The target is gamma-aminobutyric acid receptor-associated protein-like 2: MKWAFKEEHSLESRCQESSKIRSKYPDRIPVVVEKAPKSSIQDIDKRKFLVPSDLTVAQFMYIIRKRIQLPPEKAMFLFVNKVLPTTSSTMGAIYEEHKDEDGFLYIAYSGENTFGN

The starting binder is a 124-residue nanobody: QVQLQESGGGLVQPGGSLRLSCAASGFSFSSSTMSWVRQAPEKGLEWVSTIDEDGEEIYYKDSVKGRFTVSRDNAKNTLYLQMNSLKPEDAAQYYCARTFPFDDDPKKPEILLRGQGTQVTVSS

The two are predicted to dock like this:
């Protein structure tokens, strides 16, 4: 996936920012959220999130749904490295396993349960 | 068990004081942004105060600034609200809340968890 955040910011800038965040907030993780390719779901008005590491994936999905004002009847899925994470996993565990080289965790959201379909 | 338990509400006269407490369990209180919110009868939920995890950043609704003081004791997993110079308009059910950090506006926090609340009544 091409991430707008990576296109708009150099690797050095992204590394500096994530290091500053992790130093100031050791129990929060820096997350970048972008809409998955080919999804018709609503755009999000904010890309960067400082997420408490003990928050579950399910709880973070709730935050994203509220942010895009998604109606309760509409489905939404989060993808980490094109795979659906276990919703009971903590965001901290997902971060340690899947963080990018720049120190951010990249998450795509979609209205479909398969990435890029 | 993830819980928030408020206490310390009651009946006071205008100009009086109350101190609310909120005991937290089942999550990392010391790394959580916390807020007080309130609801008067037939009104929506109203934000009152937000405090950062180390207590270095504190925000108040304008109408309570100077009268209310939020504080926390991370060793006891407890959030406090000292309410002085109470007015009839402060009468409400007060809720302790764990809130998602809203990086650009701490006065509009998303609620992740809140307790049952404690009633504050101000009689004229």

The site centres on target strand residues Lys48 to Pro52, which form a largely hydrophobic surface with target Leu55 and Ile63. Around it lie the target's basic Arg28, Lys46, Lys66 and Arg67 and its acidic Asp54. The nanobody covers the middle with its CDR3 loop, while CDR1 and CDR2 reach target Tyr25, Asp27 and Arg28.

Numbering runs sequentially along each chain, without an antibody scheme, and residues are the binder's unless marked as the target's. All structures here are computed, so every effect on binding is a prediction rather than a measurement. Each variant is compared with its parent, the best design so far.

## Variant 1: Phe100 to Met, Asp104 to Phe

The modeled complex suggests that swapping Phe100 to Met and Asp104 to Phe loosens binding. In the parent, Phe100 nestles among target Phe49, Val51, Pro52, Leu55, Phe60 and Ile63, whereas Asp104 only grazes target Lys46 and Arg67. The variant cannot be placed reliably, so losing the ring at 100 is only a suspected cause.

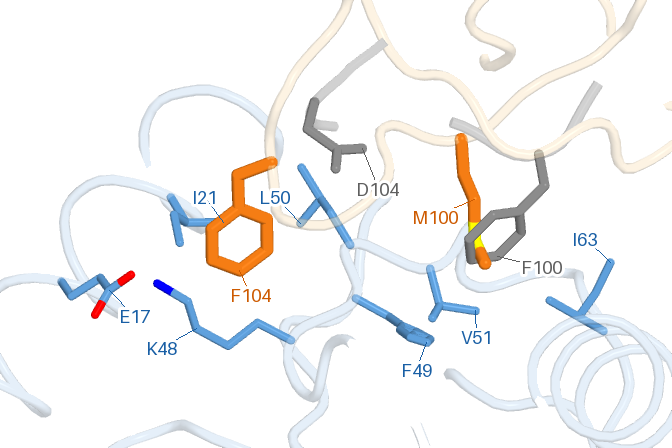
Phe100 to Met and Asp104 to Phe near target Lys48, Phe49 and Ile63, with old side chains gray, new ones orange and target residues blue. The close-ups each come from a single predicted structure, whose polar contacts are dashed; the text goes by what most predictions agree on, which may be fewer bonds.

## Variant 2: Phe102 to Leu

What is modeled here is Phe102 to Leu, and it appears to impair binding. Phe102 rests against target Arg67, and aromatic rings pair well with arginine's flat, charged tip. With no trustworthy arrangement for the variant, what leucine does instead is unknown.

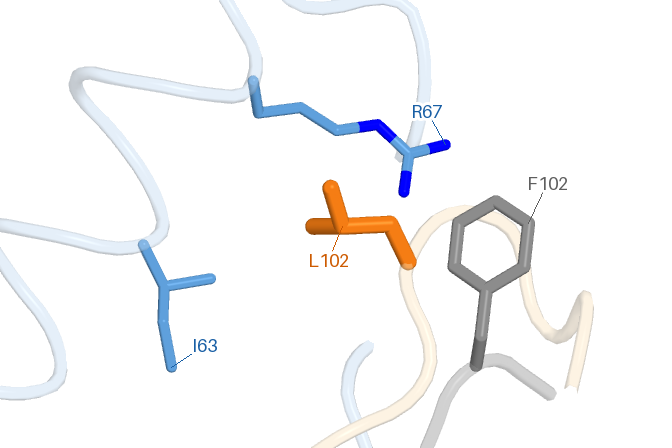
Phe102 to Leu beside target Ile63 and Arg67.

## Variant 3: Glu53 to Leu, Asp103 to Tyr

Swapping Glu53 to Leu and Asp103 to Tyr is likely a setback. The parent's acids form salt bridges, Glu53 with target Arg28 and Asp103 with target Lys46. Neither neutral replacement can do that, which may explain why no convincing complex emerges.

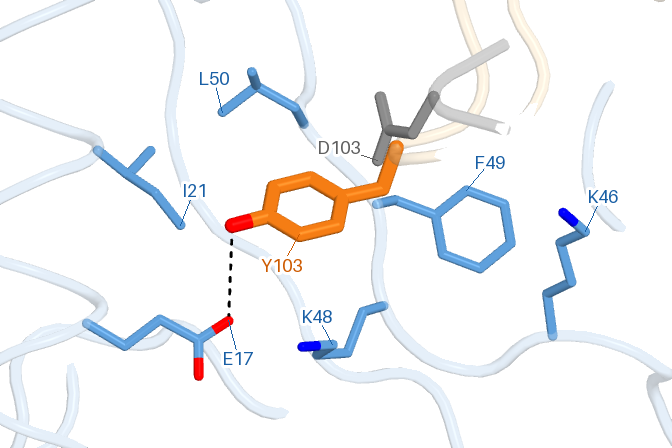
Asp103 to Tyr near target Lys46, Lys48 and Leu50.

## Variant 4: Phe100 to Trp, Pro101 to Tyr

The predicted consequence of Phe100 to Trp with Pro101 to Tyr is weakened binding. Phe100 occupies the hydrophobic centre, and Pro101 leans on target Arg28 and Pro52. Enlarging both may crowd the site, though the variant's position is too uncertain to tell.

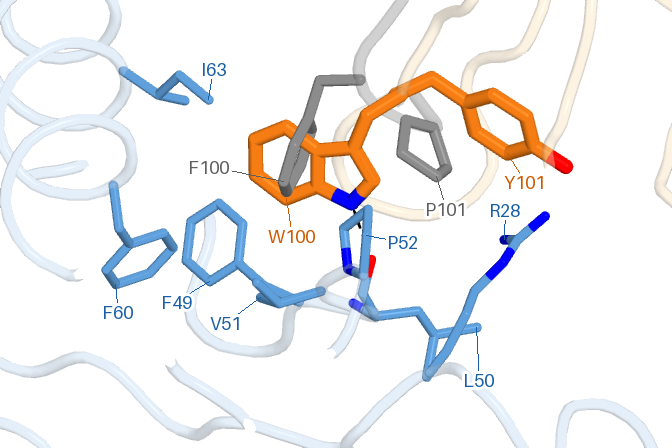
Phe100 to Trp and Pro101 to Tyr among target Arg28, Phe49, Pro52 and Ile63.

## Variant 5: Thr33 to Leu, Pro101 to Gly

With Thr33 to Leu and Pro101 to Gly, predicted affinity improves greatly. Leu33 gives up threonine's hydrogen bond to target Arg28 and merely brushes it. Gly101 trades proline's packing for a backbone-to-backbone hydrogen bond with target Leu50, plausibly because glycine is flexible and has the amide hydrogen proline lacks. Asp52 also gains a hydrogen bond to target Tyr25. Neither swap can be credited alone, and both enter the new parent.

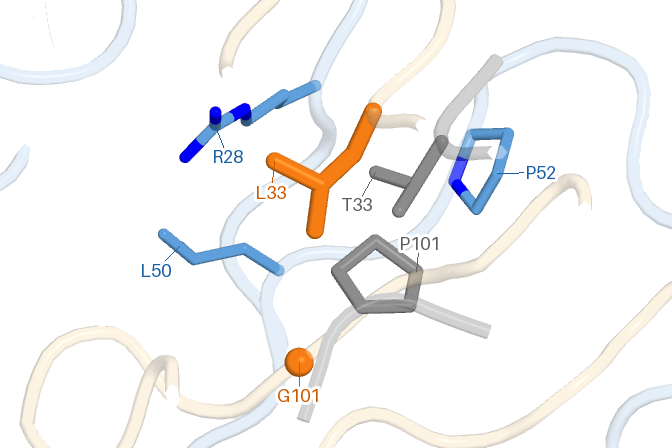
Pro101 to Gly and Thr33 to Leu with target Arg28, Leu50 and Pro52.

## Variant 6: Arg98 to His, Phe102 to Trp

Modeling suggests that Arg98 to His with Phe102 to Trp loosens binding sharply. The parent's Arg98 bridges to target Asp54, and Phe102 lies against target Lys46, Lys48, Phe49 and Arg67. Histidine is shorter and mostly neutral, and tryptophan needs more room, but there is no dependable structure to show which matters.

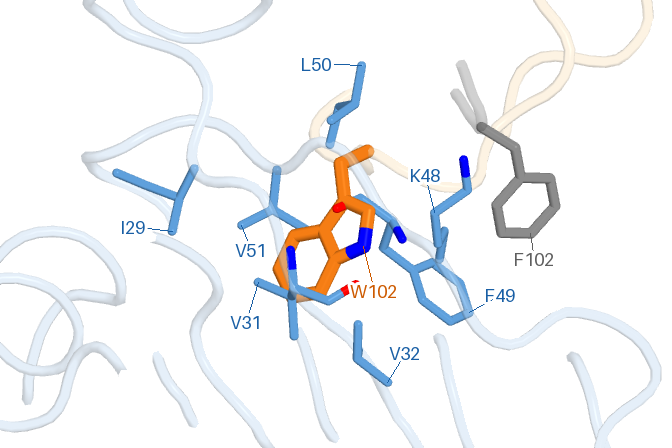
Phe102 to Trp, overlaid on the parent's pose, near target Lys48, Phe49 and Leu50.

## Variant 7: Glu53 to Asp

The swap modeled is Glu53 to Asp, and it appears to impair binding severely. The shorter acid still touches target Tyr25 and bridges to target Arg28, so local contacts do not explain the drop. Farther off, Gly101 loses its backbone bond to target Leu50, hinting that the shorter reach disturbs how CDR3 sits.

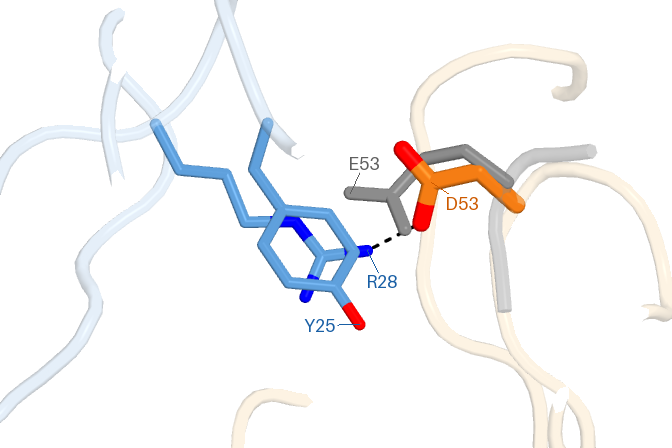
Glu53 to Asp beside target Tyr25 and Arg28.

## Variant 8: Arg98 to His, Glu110 to Tyr

Combining Arg98 to His with Glu110 to Tyr is likely a major setback. Arg98 pairs with target Asp54, and Glu110 with target Lys66 and Arg67. The variant finds no clear placement, perhaps because both charged anchors go at once.

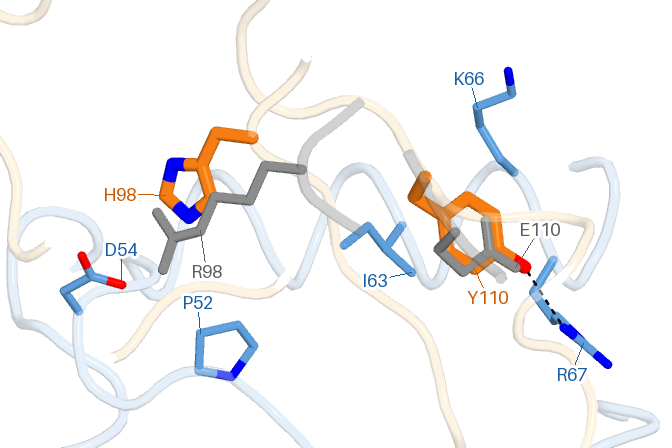
Glu110 to Tyr and Arg98 to His with target Asp54, Lys66 and Arg67.

## Variant 9: Phe100 to Leu, Asp104 to Gln

The expected consequence of Phe100 to Leu and Asp104 to Gln is weaker binding. Leu100 still meets target Val51 and Ile63 but misses target Pro52, and Gln104 loses a faint contact with target Lys46. Leucine may fill the centre less completely, although the swaps are not separated.

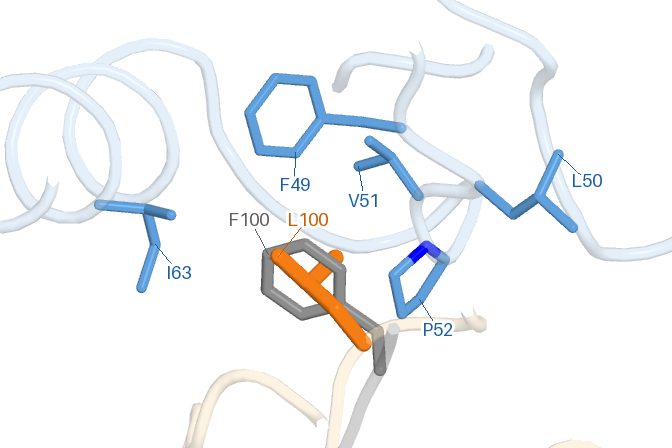
Phe100 to Leu near target Val51, Pro52 and Ile63.

## Variant 10: Arg98 to Lys, Phe100 to Ile

After Arg98 to Lys and Phe100 to Ile, computed affinity is much worse. Ile100 keeps the ring's partners, target Val51, Pro52 and Ile63, whereas Lys98 loses the bridge to target Asp54. Positive charge alone seems unable to replace arginine's reach and geometry, though isoleucine's shape may also cost something.

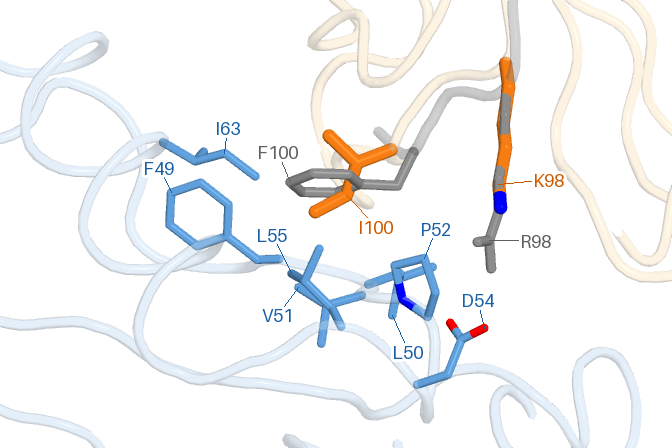
Phe100 to Ile and Arg98 to Lys with target Val51, Pro52, Asp54 and Ile63.

## Variant 11: Phe102 to Asp

The modeled complex suggests that Phe102 to Asp tightens binding. The ring lay among target Lys46, Lys48, Phe49 and Arg67, a mostly basic neighbourhood. Aspartate forms a salt bridge with target Lys46 and touches target Leu50, so charge pairing apparently outweighs the lost packing. This variant becomes the parent.

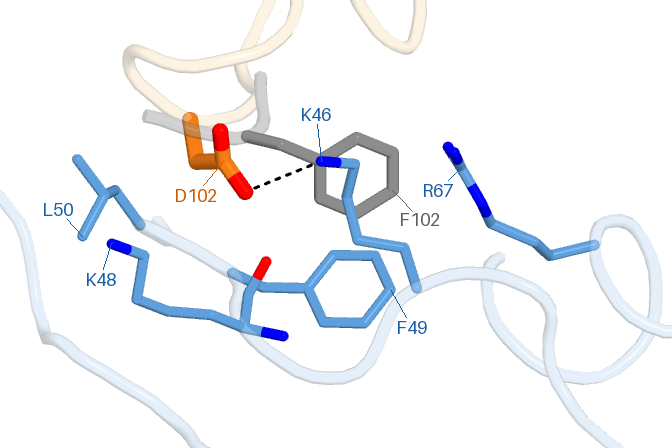
Phe102 to Asp among target Lys46, Lys48, Leu50 and Arg67.

## Variant 12: Asp102 to Ser, Leu112 to Lys

Modeled together, Asp102 to Ser and Leu112 to Lys appear to impair binding badly. Serine cannot keep the salt bridge to target Lys46, and lysine puts a charge where Leu112 covered nonpolar target Pro52 and Leu55. Either could be responsible, and the variant's contacts are unresolved.

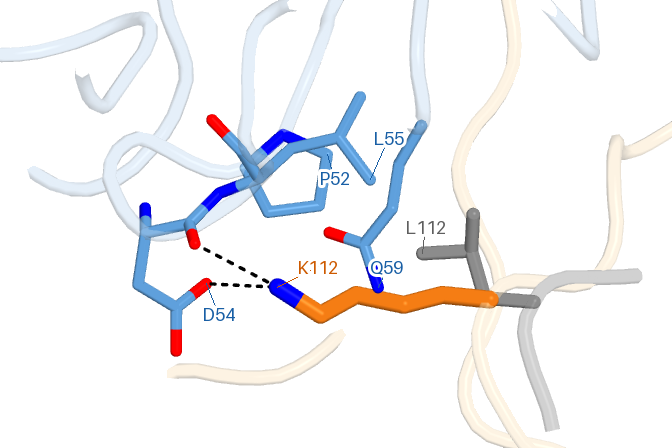
Leu112 to Lys near target Pro52, Asp54 and Leu55.

## Variant 13: Glu53 to Trp

Glu53 to Trp is likely a large setback. Tryptophan spreads over target Tyr25, Arg28 and Leu50 but forfeits the salt bridge to that arginine. The nanobody shifts, breaking hydrogen bonds from Ser31 to target Asp27 and from Asp52 to target Tyr25. New contacts, including a bridge from Asp104 to target Arg67, seem not to compensate.

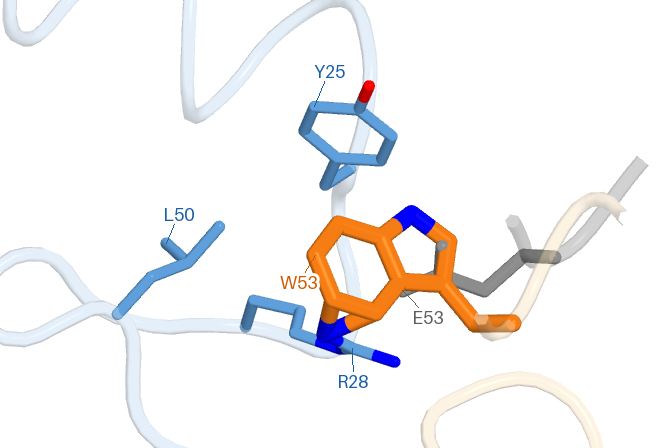
Glu53 to Trp with target Tyr25, Arg28 and Leu50.

## Variant 14: Lys108 to Asp

The predicted consequence of Lys108 to Asp is stronger binding. Lysine had no lasting partner, while aspartate bridges to target Arg67 and makes a backbone-mediated hydrogen bond with target Lys46. Reversing the charge probably suits this basic edge. Asp102 switches its bridge from target Lys46 to target Lys48, and Glu110 loses its bridge to target Lys66. Asp108 is carried forward.

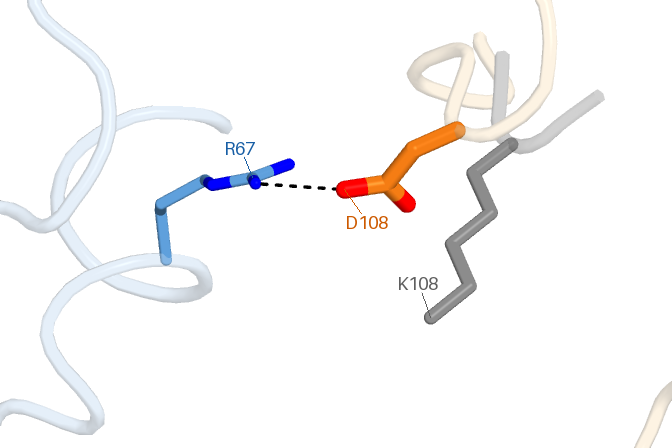
Lys108 to Asp beside target Arg67.

## Variant 15: Leu33 to Ile, Asp52 to Leu

With Leu33 to Ile and Asp52 to Leu, predicted affinity worsens. Ile33 sits more snugly against target Arg28, but Leu52 only skims target Tyr25, where aspartate both packed and hydrogen-bonded. That loss may outweigh the gains, which include a bridge from Asp103 to target Arg28.

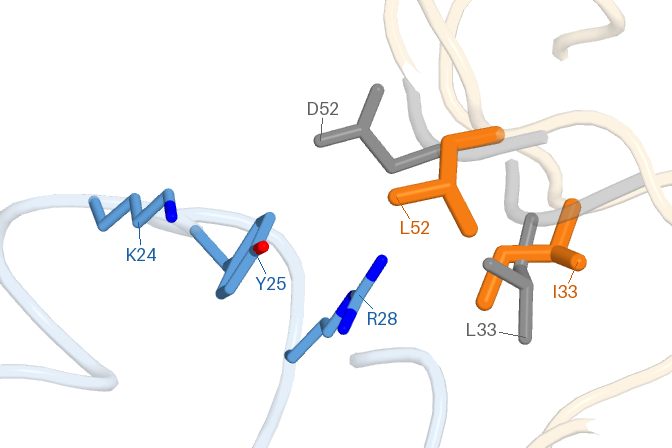
Asp52 to Leu and Leu33 to Ile near target Lys24, Tyr25 and Arg28.

## Variant 16: Glu57 to Thr, Arg98 to Lys

The model suggests that Glu57 to Thr with Arg98 to Lys loosens binding. Thr57 reduces a salt bridge with target Lys24 to a hydrogen bond, and Lys98 again fails to hold target Asp54. Both lost charge pairs may contribute.

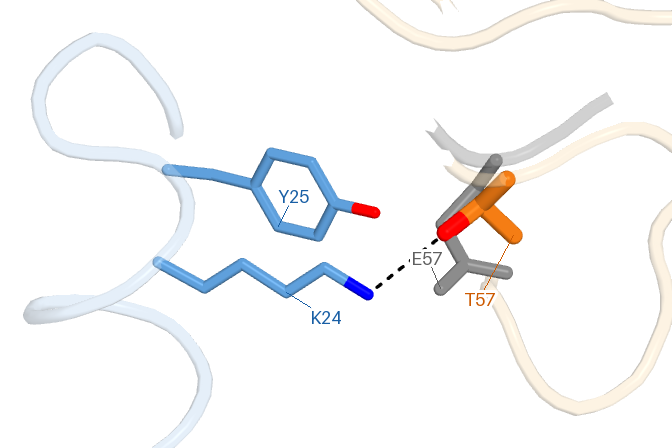
Glu57 to Thr beside target Lys24 and Tyr25.

## Variant 17: Phe100 to Tyr, Gly101 to Arg

Here Phe100 to Tyr and Gly101 to Arg are modeled, and they appear to impair binding greatly. In the parent, Phe100 fills the hydrophobic centre and Gly101 bonds to target Leu50. A buried hydroxyl or an added positive charge near target Arg28 could be costly, but no credible complex is available to check.

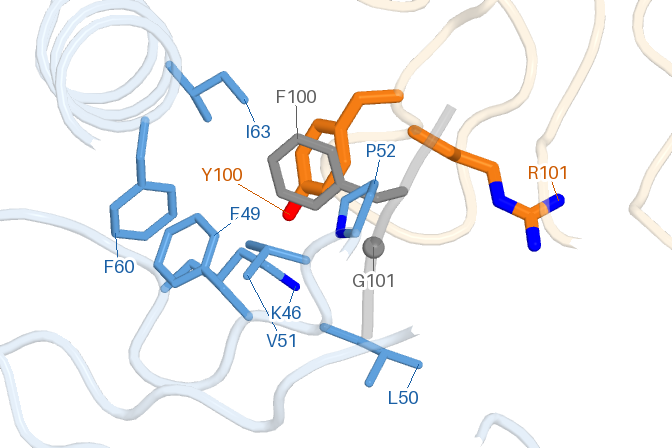
Phe100 to Tyr and Gly101 to Arg among target Phe49, Leu50, Pro52 and Ile63.

## Variant 18: Gly101 to Leu, Asp102 to Leu

Swapping Gly101 to Leu and Asp102 to Leu is likely a large improvement. Leu101 keeps the backbone bond to target Leu50 and adds packing against it. Leu102 exchanges the bridge to target Lys48 for contact with target Lys46, Phe49 and Arg67, while Asp103 gains a hydrogen bond to the backbone of target Arg47. Leu102 fared poorly in variant 2, beside Pro101, so its value probably depends on the surrounding residues. Both swaps are kept.

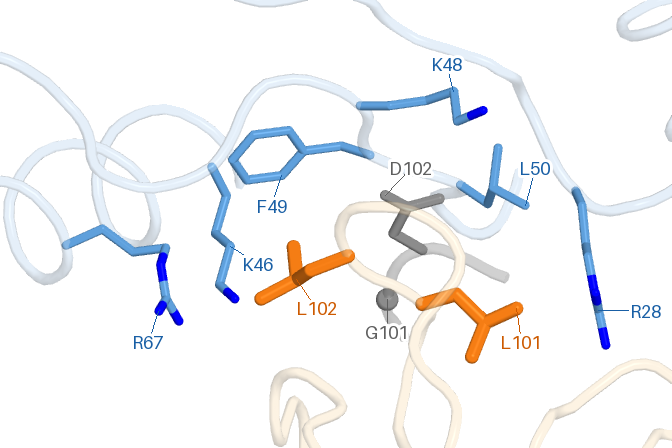
Asp102 to Leu and Gly101 to Leu with target Lys46, Phe49, Leu50 and Arg67.

## What the target wants

Variant 18 is the best design overall. It carries Leu33, Leu101, Leu102 and Asp108, and is predicted to bind far better than the start.

Its sequence is: QVQLQESGGGLVQPGGSLRLSCAASGFSFSSSLMSWVRQAPEKGLEWVSTIDEDGEEIYYKDSVKGRFTVSRDNAKNTLYLQMNSLKPEDAAQYYCARTFLLDDDPKDPEILLRGQGTQVTVSS

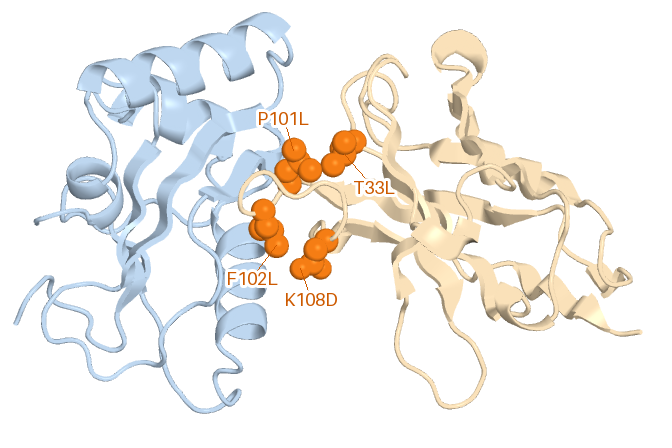
The whole final complex, with the target pale blue, the binder pale orange and side chains that differ from the start as orange spheres.

The predictions favor a hydrophobic stretch of CDR3 whose backbone pairs with the target strand at Lys48 and Leu50. Phenylalanine is preferred at 100, although every alternative came with a second swap. Position 101 seems to need a backbone able to bond with target Leu50, and leucines at 101 and 102 together do best.

Around that core, the predictions favor matched charges with enough reach: Arg98 for target Asp54, Glu53 for target Arg28, Glu57 for target Lys24, and Asp108 and Glu110 for target Lys46, Lys66 and Arg67. Asp52 and Asp103 supply hydrogen bonds, and Leu112 covers target Pro52.

They argue against shortening or neutralizing Glu53 and, on the weaker evidence of paired swaps, against replacing Arg98, enlarging the ring at 100 or putting a charge at 112.